Substitutions in a minibinder against StAR-related lipid transfer protein 6

The target is human StAR-related lipid transfer protein 6: MDFKAIAQQTAQEVLGYNRDTSGWKVVKTSKKITVSSKASRKFHGNLYRVEGIIPESPAKLSDFLYQTGDRITWDKSLQVYNMVHRIDSDTFICHTITQSFAVGSISPRDFIDLVYIKRYEGNMNIISSKSVDFPEYPPSSNYIRGYNHPCGFVCSPMEENPAYSKLVMFVQTEMRGKLSPSIIEKTMPSNLVNFILNAKDGIKAHRTPSRRGFHHNSHS

The starting binder is: GQEELMLELVELLFAAIENPDVDEKKVKRAARRYMRNGGSIEALIAGLAKVAKEKGYDGQIVYFLLQFVFQAVFDEEDDEDDE

Predicted structure:
């Protein structure tokens, strides 16, 4: 399987989503974060677009989103984020496991995703992802294997202050299993707002030297 | 008591995801009433899980239904404090 070709094609699809201004319906605006959706062309469900401002340069923001070591400290939707295979400096495969309740009766989902970062003209950096088959990590009875259709982050300069980033995120997740599309549609917009807020807090904490390493959460 | 509020909320949550005609505001009011009266999250999870199994849903539907309850209680659309 040519993962680099898949990664490059996925980046082009995300770039296409970012250029497409038609058909988006705003489904939530909260704390200056806007969530829009339209029907996915990949599965029965939605493609989401989430937009917000991050007070960090596009280069530093994209590096933060691309690196793997701190992901679970700020991404509250995940219990596991492991790079399982590195293809090159710009491309890796990761295994993720979604958060579950403490009672432990609810099976989380897992994903095997190809992740790719590319710099574009105008200081625009794109991190694109797509689920792939990776035989070393077959589906397990412990999890329901989900599927991320082309998705990712577009980090570009904010017009009014190019030292800050406009972050646009595309989400196109097929959860699989016997879930109601209705409940996913009802809950996803707020979850996506929270993702952006958590990423903002995460990058802020990453910059604060006295708060690096193991420390109790006192972030503001 | 709280058990009766929990059972009402569970019934309304599943009705809402199965029937688009269910008044979502009624479901949100039931969620707020349960939580304001100190309703147990563990009891709610157990009630949701029981009905999900009876109806043949993936158990993770409980996670999404609980997220909807928390969003209804804490994530108001008219949030004007600070910005």
């Amino acid at each position: 399987m040519d993962f680099k070709a898949i990664a490059q094609q996925t980046a082009q699809e995300v770039l296409g989503y970012n250029r497409d201004t038609s058909g988006w319906k705003v489904v939530k605006t909260s704390k200056k974060i806007t969530v829009s959706s339209k029907a996915s062309r990949k599965f029965h469900g939605n493609l989401y677009r989430v937009e917000g401002i991050i007070p960090e340069s596009p280069a530093k923001l994209s590096d933060f989103l691309y690196q793997t070591g701190d992901r679970i400290t700020w991404d509250k939707s995940l219990q596991v984020y492991n790079m399982v295979h590195r293809i090159d400096s710009d491309t890796f495969i990761c295994h993720t496991i979604t958060q579950s309740f403490a009672v432990g009766s609810i099976s989380p989902r897992d994903f095997i995703d190809l992740v790719y970062i590319k710099r574009y003209e105008g200081n625009m950096n794109i991190i694109s992802s797509k689920s792939v088959d990776f035989p070393e990590y077959p589906p397990s009875s412990n999890y329901i294997r989900g599927y991320n259709h082309p998705c990712g982050f577009v980090c570009s300069p904010m017009e009014e202050n190019p030292a800050y980033s406009k972050l646009v995120m595309f989400v196109q997740t097929e959860m699989r299993g016997k879930l109601s599309p209705s409940i996913i549609e009802k809950t996803m917009p707020s979850n996506l707002v929270n993702f952006i807020l958590n990423a903002k807090d995460g990058i802020k904490a990453h910059r604060t030297p006295s708060r690096r390493g193991f420390h109790h959460n006192s972030h503001s | 008591g709280q058990e009766e509020l929990m059972l009402e909320l569970v019934e309304l949550l599943f009705a809402a995801i199965e029937n688009p005609d269910v008044d979502e505001k009624k479901v949100k009011r039931a969620a707020r009433r349960y939580m304001r009266n100190g309703g147990s999250i563990e009891a709610l999870i157990a009630g949701l899980a029981k009905v999900a199994k009876e109806k043949g849903y993936d158990g993770q539907i409980v996670y999404f239904l609980l997220q909807f309850v928390f969003q209804a209680v804490f994530d108001e659309e008219d949030d004007e404090d600070d910005e």

All structures and binding effects described here are predicted, and none is measured.

The Q60E/Y63M/D75Y design shows a predicted loss in affinity against the starting binder, which remains the baseline. Originally, Q60 hydrogen bonds to target R109, Y63 rests on target F101, and D75 hydrogen bonds to target S190. The variant cannot be placed reliably, so its contacts offer no explanation.

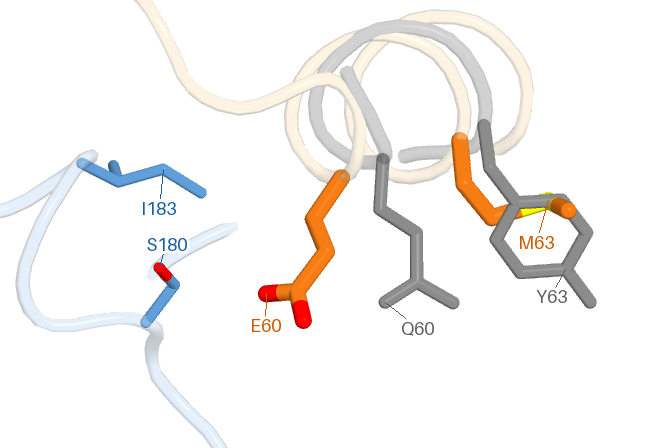
Q60E and Y63M near target S180 and I183, with the old binder overlaid on the new pose, old side chains gray, new ones orange and target residues blue. Throughout, dashed lines are the polar contacts of just the one model drawn; only those that persist from model to model count as bonds in the text.

With F64L/F74A in place, the binder is expected to bind about as well, and the baseline stands. In the fourth helix, F64 lies against target M175, L179 and I183. The pose shifts, and L64 meets target L179 and T187 while its backbone bonds to N191. Binder position 74, previously free, gains a backbone bond to target K31.

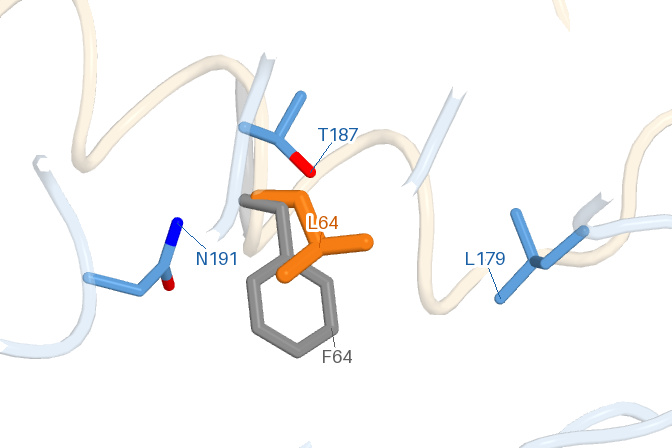
F64L in overlaid poses, with target L179, T187 and N191.

Judged against the baseline, the Q60M/F64W design has a looser predicted hold. Methionine lacks the amide that bonds to target R109, and tryptophan adds bulk where F64 meets a nonpolar patch. Either could matter, but no dependable pose emerges.

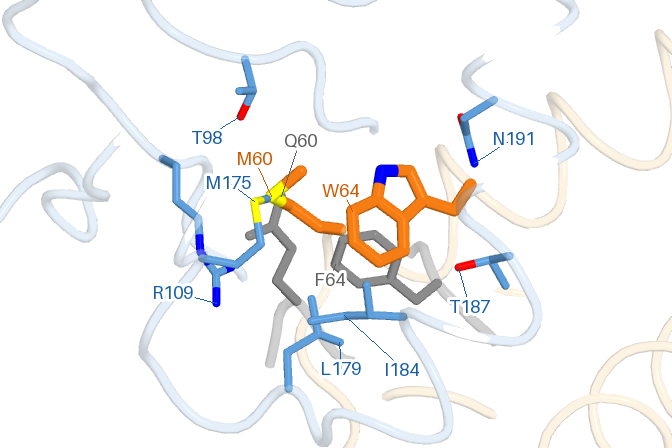
Q60M and F64W among target R109, M175, L179 and N191.

The expected effect of I61V/E83D on affinity is negligible, and neither substitution is kept. As the binder shifts, position 61 trades target L179 for I183, one nonpolar partner for another. The binder's terminal residue 83 makes no lasting contact in either form.

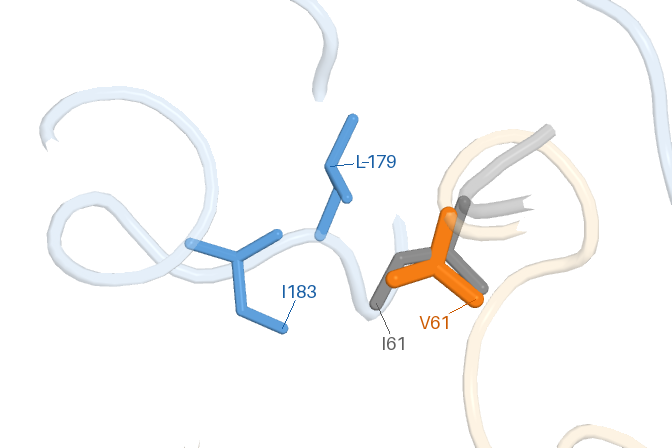
I61V in overlaid poses, with target L179 and I183.

The G59D/Q60L design shows a large predicted gain in affinity and becomes the baseline. At the start of the fourth helix, G59 only grazes target I106, whereas D59 rests against it and hydrogen bonds to the backbone and side chain of target S107. L60 gives up the hydrogen bond to target R109 but stays against it and reaches M175 and L179. The polar anchoring, the nonpolar packing or both may be responsible.

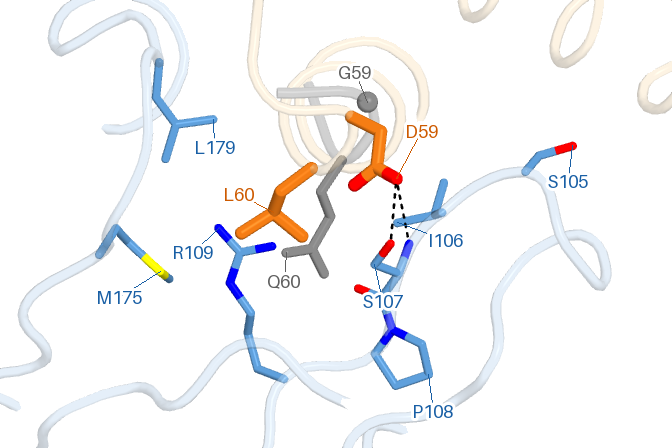
G59D and Q60L with target I106, S107, R109, M175 and L179.

With L60Q/F64L/F70S in place, the binder is predicted to bind far worse. In the baseline, L60 and F64 both touch target M175, while F70 has no steady partner. The new pose is too uncertain to assign a cause.

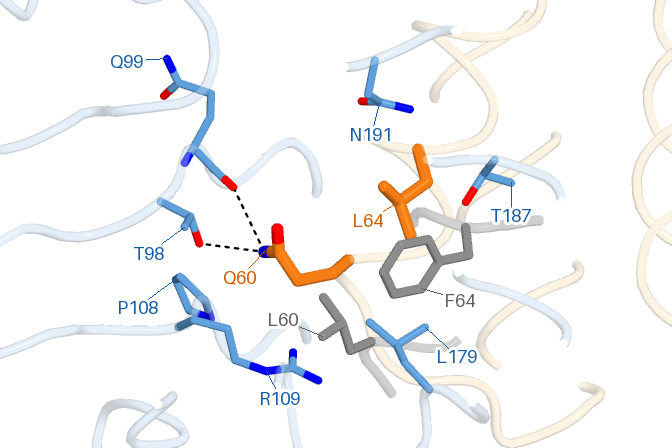
L60Q and F64L with target T98, R109, L179, T187 and N191.

Against the baseline, the modelled hold of A16W/F64L is neither firmer nor looser, and the design is set aside. In the first helix, W16 reaches target K186, which alanine does not. L64 leaves target M175, I183 and I184 for T187 and N191. The shifted binder loses the salt bridge from its E24 to target K186, so gains and losses may cancel.

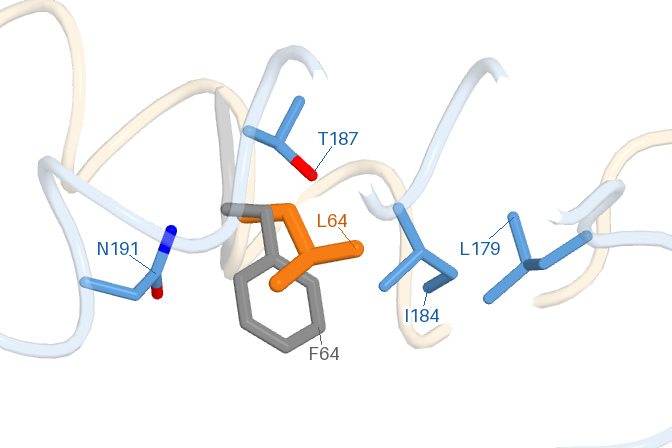
F64L in overlaid poses, with target L179, I184, T187 and N191.

The predicted effect of A16W/F70S on affinity is slightly detrimental. W16 again meets target K186, and S70 touches target S220 where F70 has no partner. These additions may not repay what the shift in pose costs: the E24 salt bridge and the packing of binder I17 against target S180 and I183.

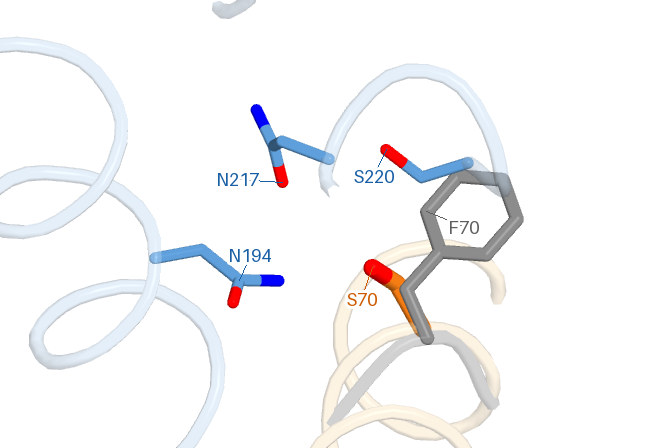
F70S in overlaid poses, with target N194, N217 and S220.

The A16W/L60Q/F64L design brings a computed gain in affinity and becomes the baseline. The pose shifts, W16 lies against target K186 and T187, and L64 moves to target T187 and N191. Q60 keeps leucine's contact with target M175, adds T98 and hydrogen bonds to R109. Since A16W/F64L alone is neutral, L60Q makes the difference here, perhaps because an amide suits this partly polar site in the shifted pose.

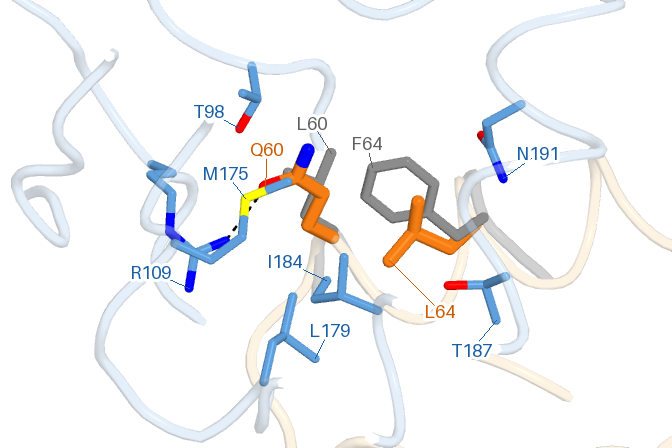
L60Q and F64L in overlaid poses, with target T98, R109, M175, T187 and N191.

With I61V/L64W/D79E in place, the binder is expected to bind far worse. V61 only brushes target L179, against which I61 packs, and E79 loses a faint contact with target K31. W64 spreads beyond leucine's partners to target M175, L179, I184 and M188. Its bulk may disturb neighbouring contacts, as Q60 loses its bond to target R109, but the substitution is not tested alone.

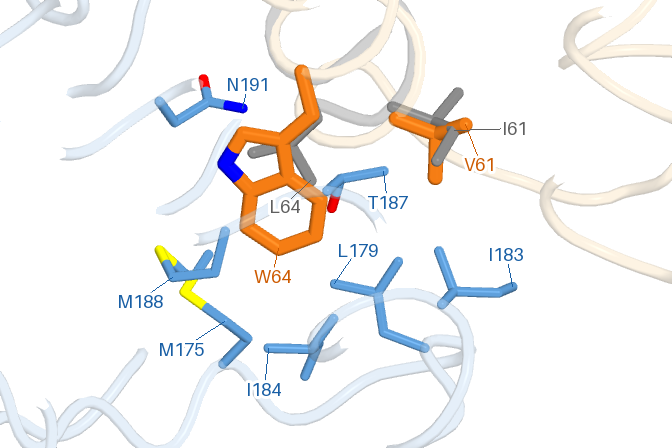
I61V and L64W with target M175, L179, I183, I184 and M188.

Compared with the baseline, K53R/F70N has a looser modelled hold. In the third helix, K53 lies along target S105 and I106, while R53 instead bonds to the backbone of target V103. N70 loses a glancing contact with target N194. Every design with a polar residue at position 70 fares worse, though each has other changes too.

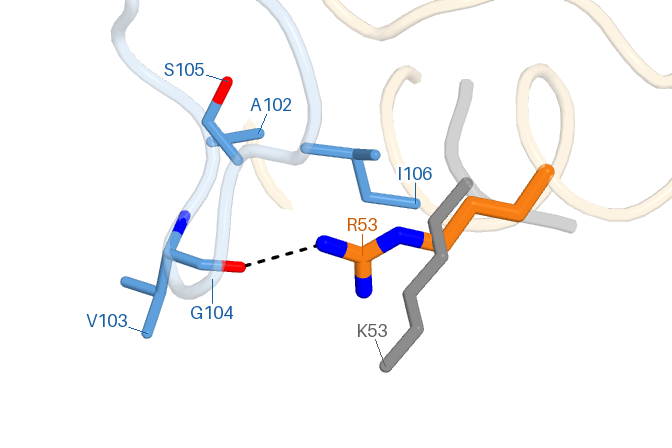
K53R beside the target stretch from A102 to I106.

No effect on affinity is expected from L64M/F74A, and the baseline is unchanged. M64 keeps leucine's contacts and adds target I184. A74 loses the ring's packing against target K31, L197 and H219 but makes a backbone bond to K31. The substitutions may each be tolerated or may offset one another.

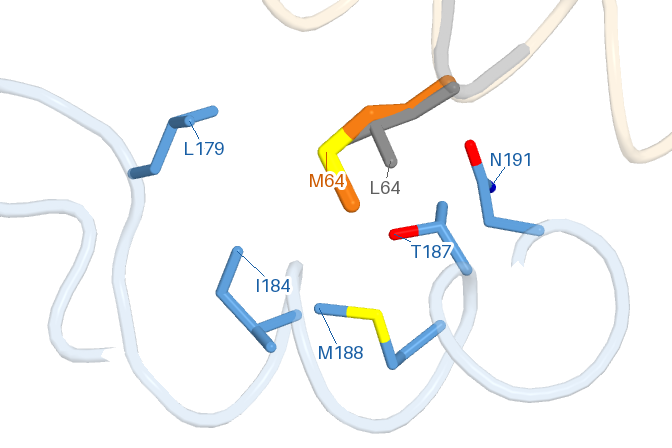
L64M with target I184, T187 and N191.

The Q60L/F74A design shows a large predicted loss in affinity. L60 again touches target R109, M175 and L179, at the cost of the hydrogen bond to R109, and A74 again bonds to target K31. Because F74A is tolerated alongside L64M, suspicion falls on Q60L, in line with the advantage of glutamine once W16 and L64 are present.

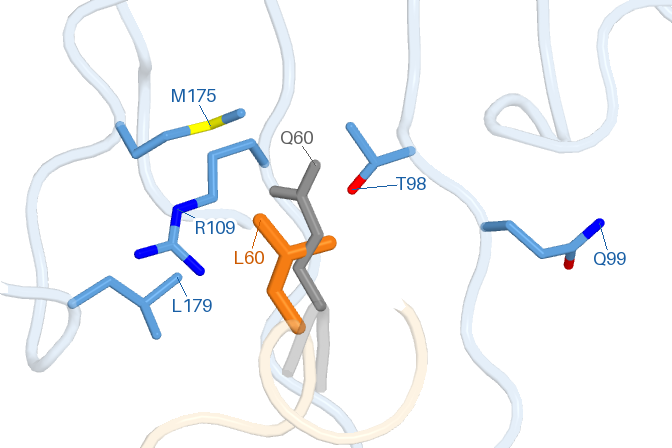
Q60L with target T98, Q99, R109, M175 and L179.

With I45M/Q71S in place, the binder is predicted to bind worse. Both residues at position 45, in the third helix, rest on target F101. In the fourth helix, Q71 hydrogen bonds to target S30 and N194 and touches target K28, S190 and V193, of which the short serine keeps only S190. Lost reach is the likelier cause.

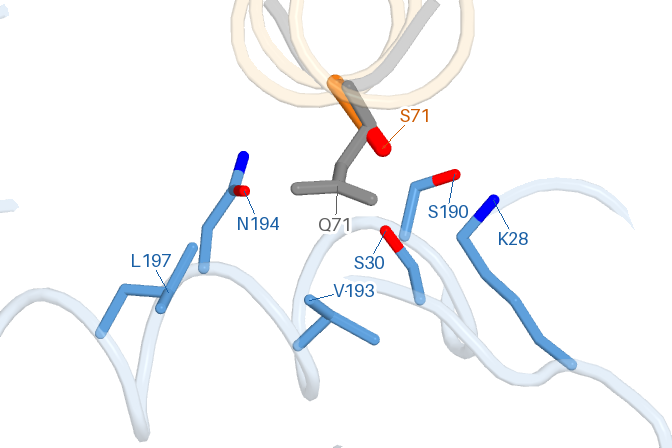
Q71S with target K28, S30, S190, V193 and N194.

Judged against the baseline, the predicted hold of Q60E/D78Q is far looser. E60 turns the hydrogen bond with target R109 into a salt bridge, but exchanges target T98 and M175 for L179 in a different pose. Q78 loses a marginal contact with target K31. The new charge pair apparently cannot compensate for the other changes.

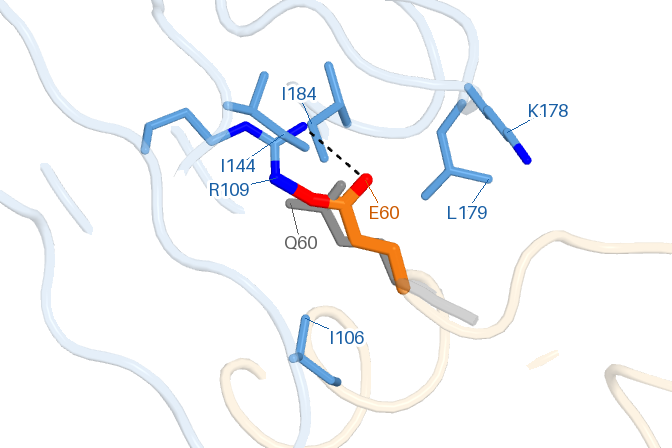
Q60E in overlaid poses, with target I106, R109, K178 and L179.

The computed effect of D59G/I61V on affinity is beneficial, and both substitutions enter the baseline. Glycine gives up the hydrogen bonds of D59 to target S100 and the backbone of F101 and A102, and only skims that loop. V61 moves from target L179 to I183, while binder D58 gains a bond to the backbone of target K178. Smaller side chains may let the helix settle better, although the contacts do not clearly explain the gain.

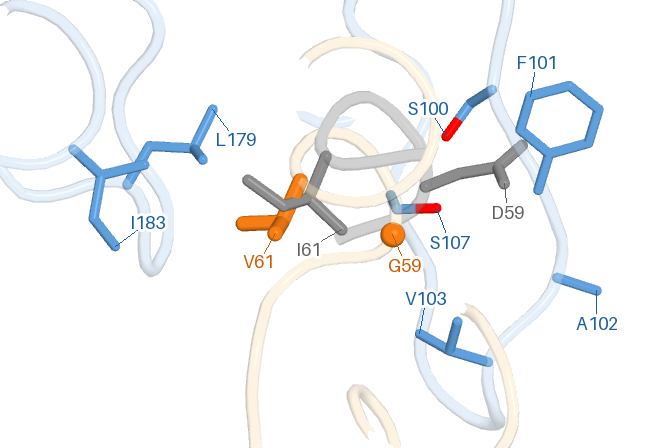
D59G and I61V with target S100, F101, A102, L179 and I183.

The K53W/D78W design shows a large predicted loss in affinity. K53 rests on target V103, whereas W53 scarcely reaches target S105. W78 still touches target K31 and bonds to it through its own backbone, but cannot form the salt bridge that D78 makes. Either loss could contribute.

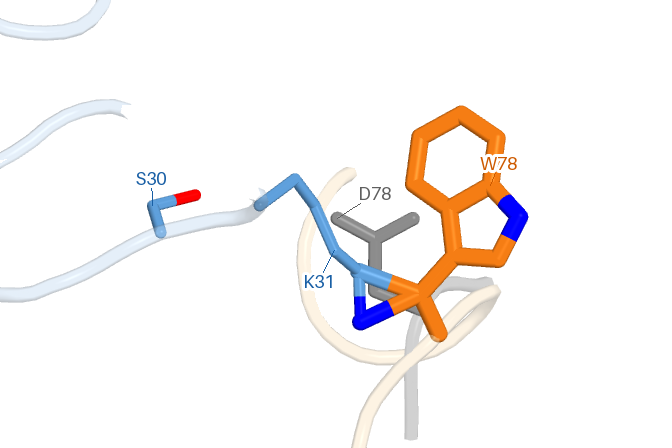
D78W with target S30 and K31.

The best design overall carries A16W/I61V/F64L, with positions 59 and 60 back at their starting residues, and is predicted to bind far better than the starting binder. Its sequence is: GQEELMLELVELLFAWIENPDVDEKKVKRAARRYMRNGGSIEALIAGLAKVAKEKGYDGQVVYLLLQFVFQAVFDEEDDEDDE

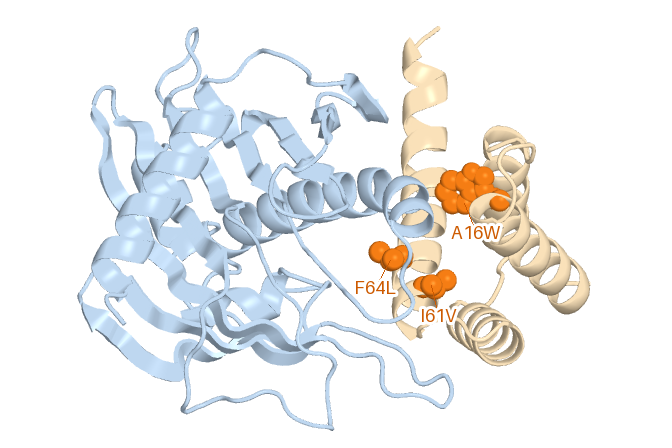
The final complex, with the target pale blue, the binder pale orange and side chains that differ from the start as orange spheres.

The predictions favor a binder whose fourth helix carries most of the interface. Nonpolar or aromatic side chains at I45, V62, Y63 and L66 surround target F101, while I17, Y57 and V61 cover target I183 and W16 lies against target K186. Position 64 suits a medium-sized nonpolar residue, leucine or methionine, next to target T187.

Around this packing, the models favor glutamine at 60, which in the final pose bonds to target T98 and the backbone of Q99, and glutamine at 71, long enough to reach target S30. Glycine serves at 59 when paired with V61. Acidic D58, D75 and D78 pair with target R109, K28 and K31, respectively. The substitutions to avoid, all inferred from designs with several changes, are tryptophan at 53, 64 or 78, glutamate at 60, leucine at 60 once W16 and L64 are present, a small polar residue at 70 and serine at 71.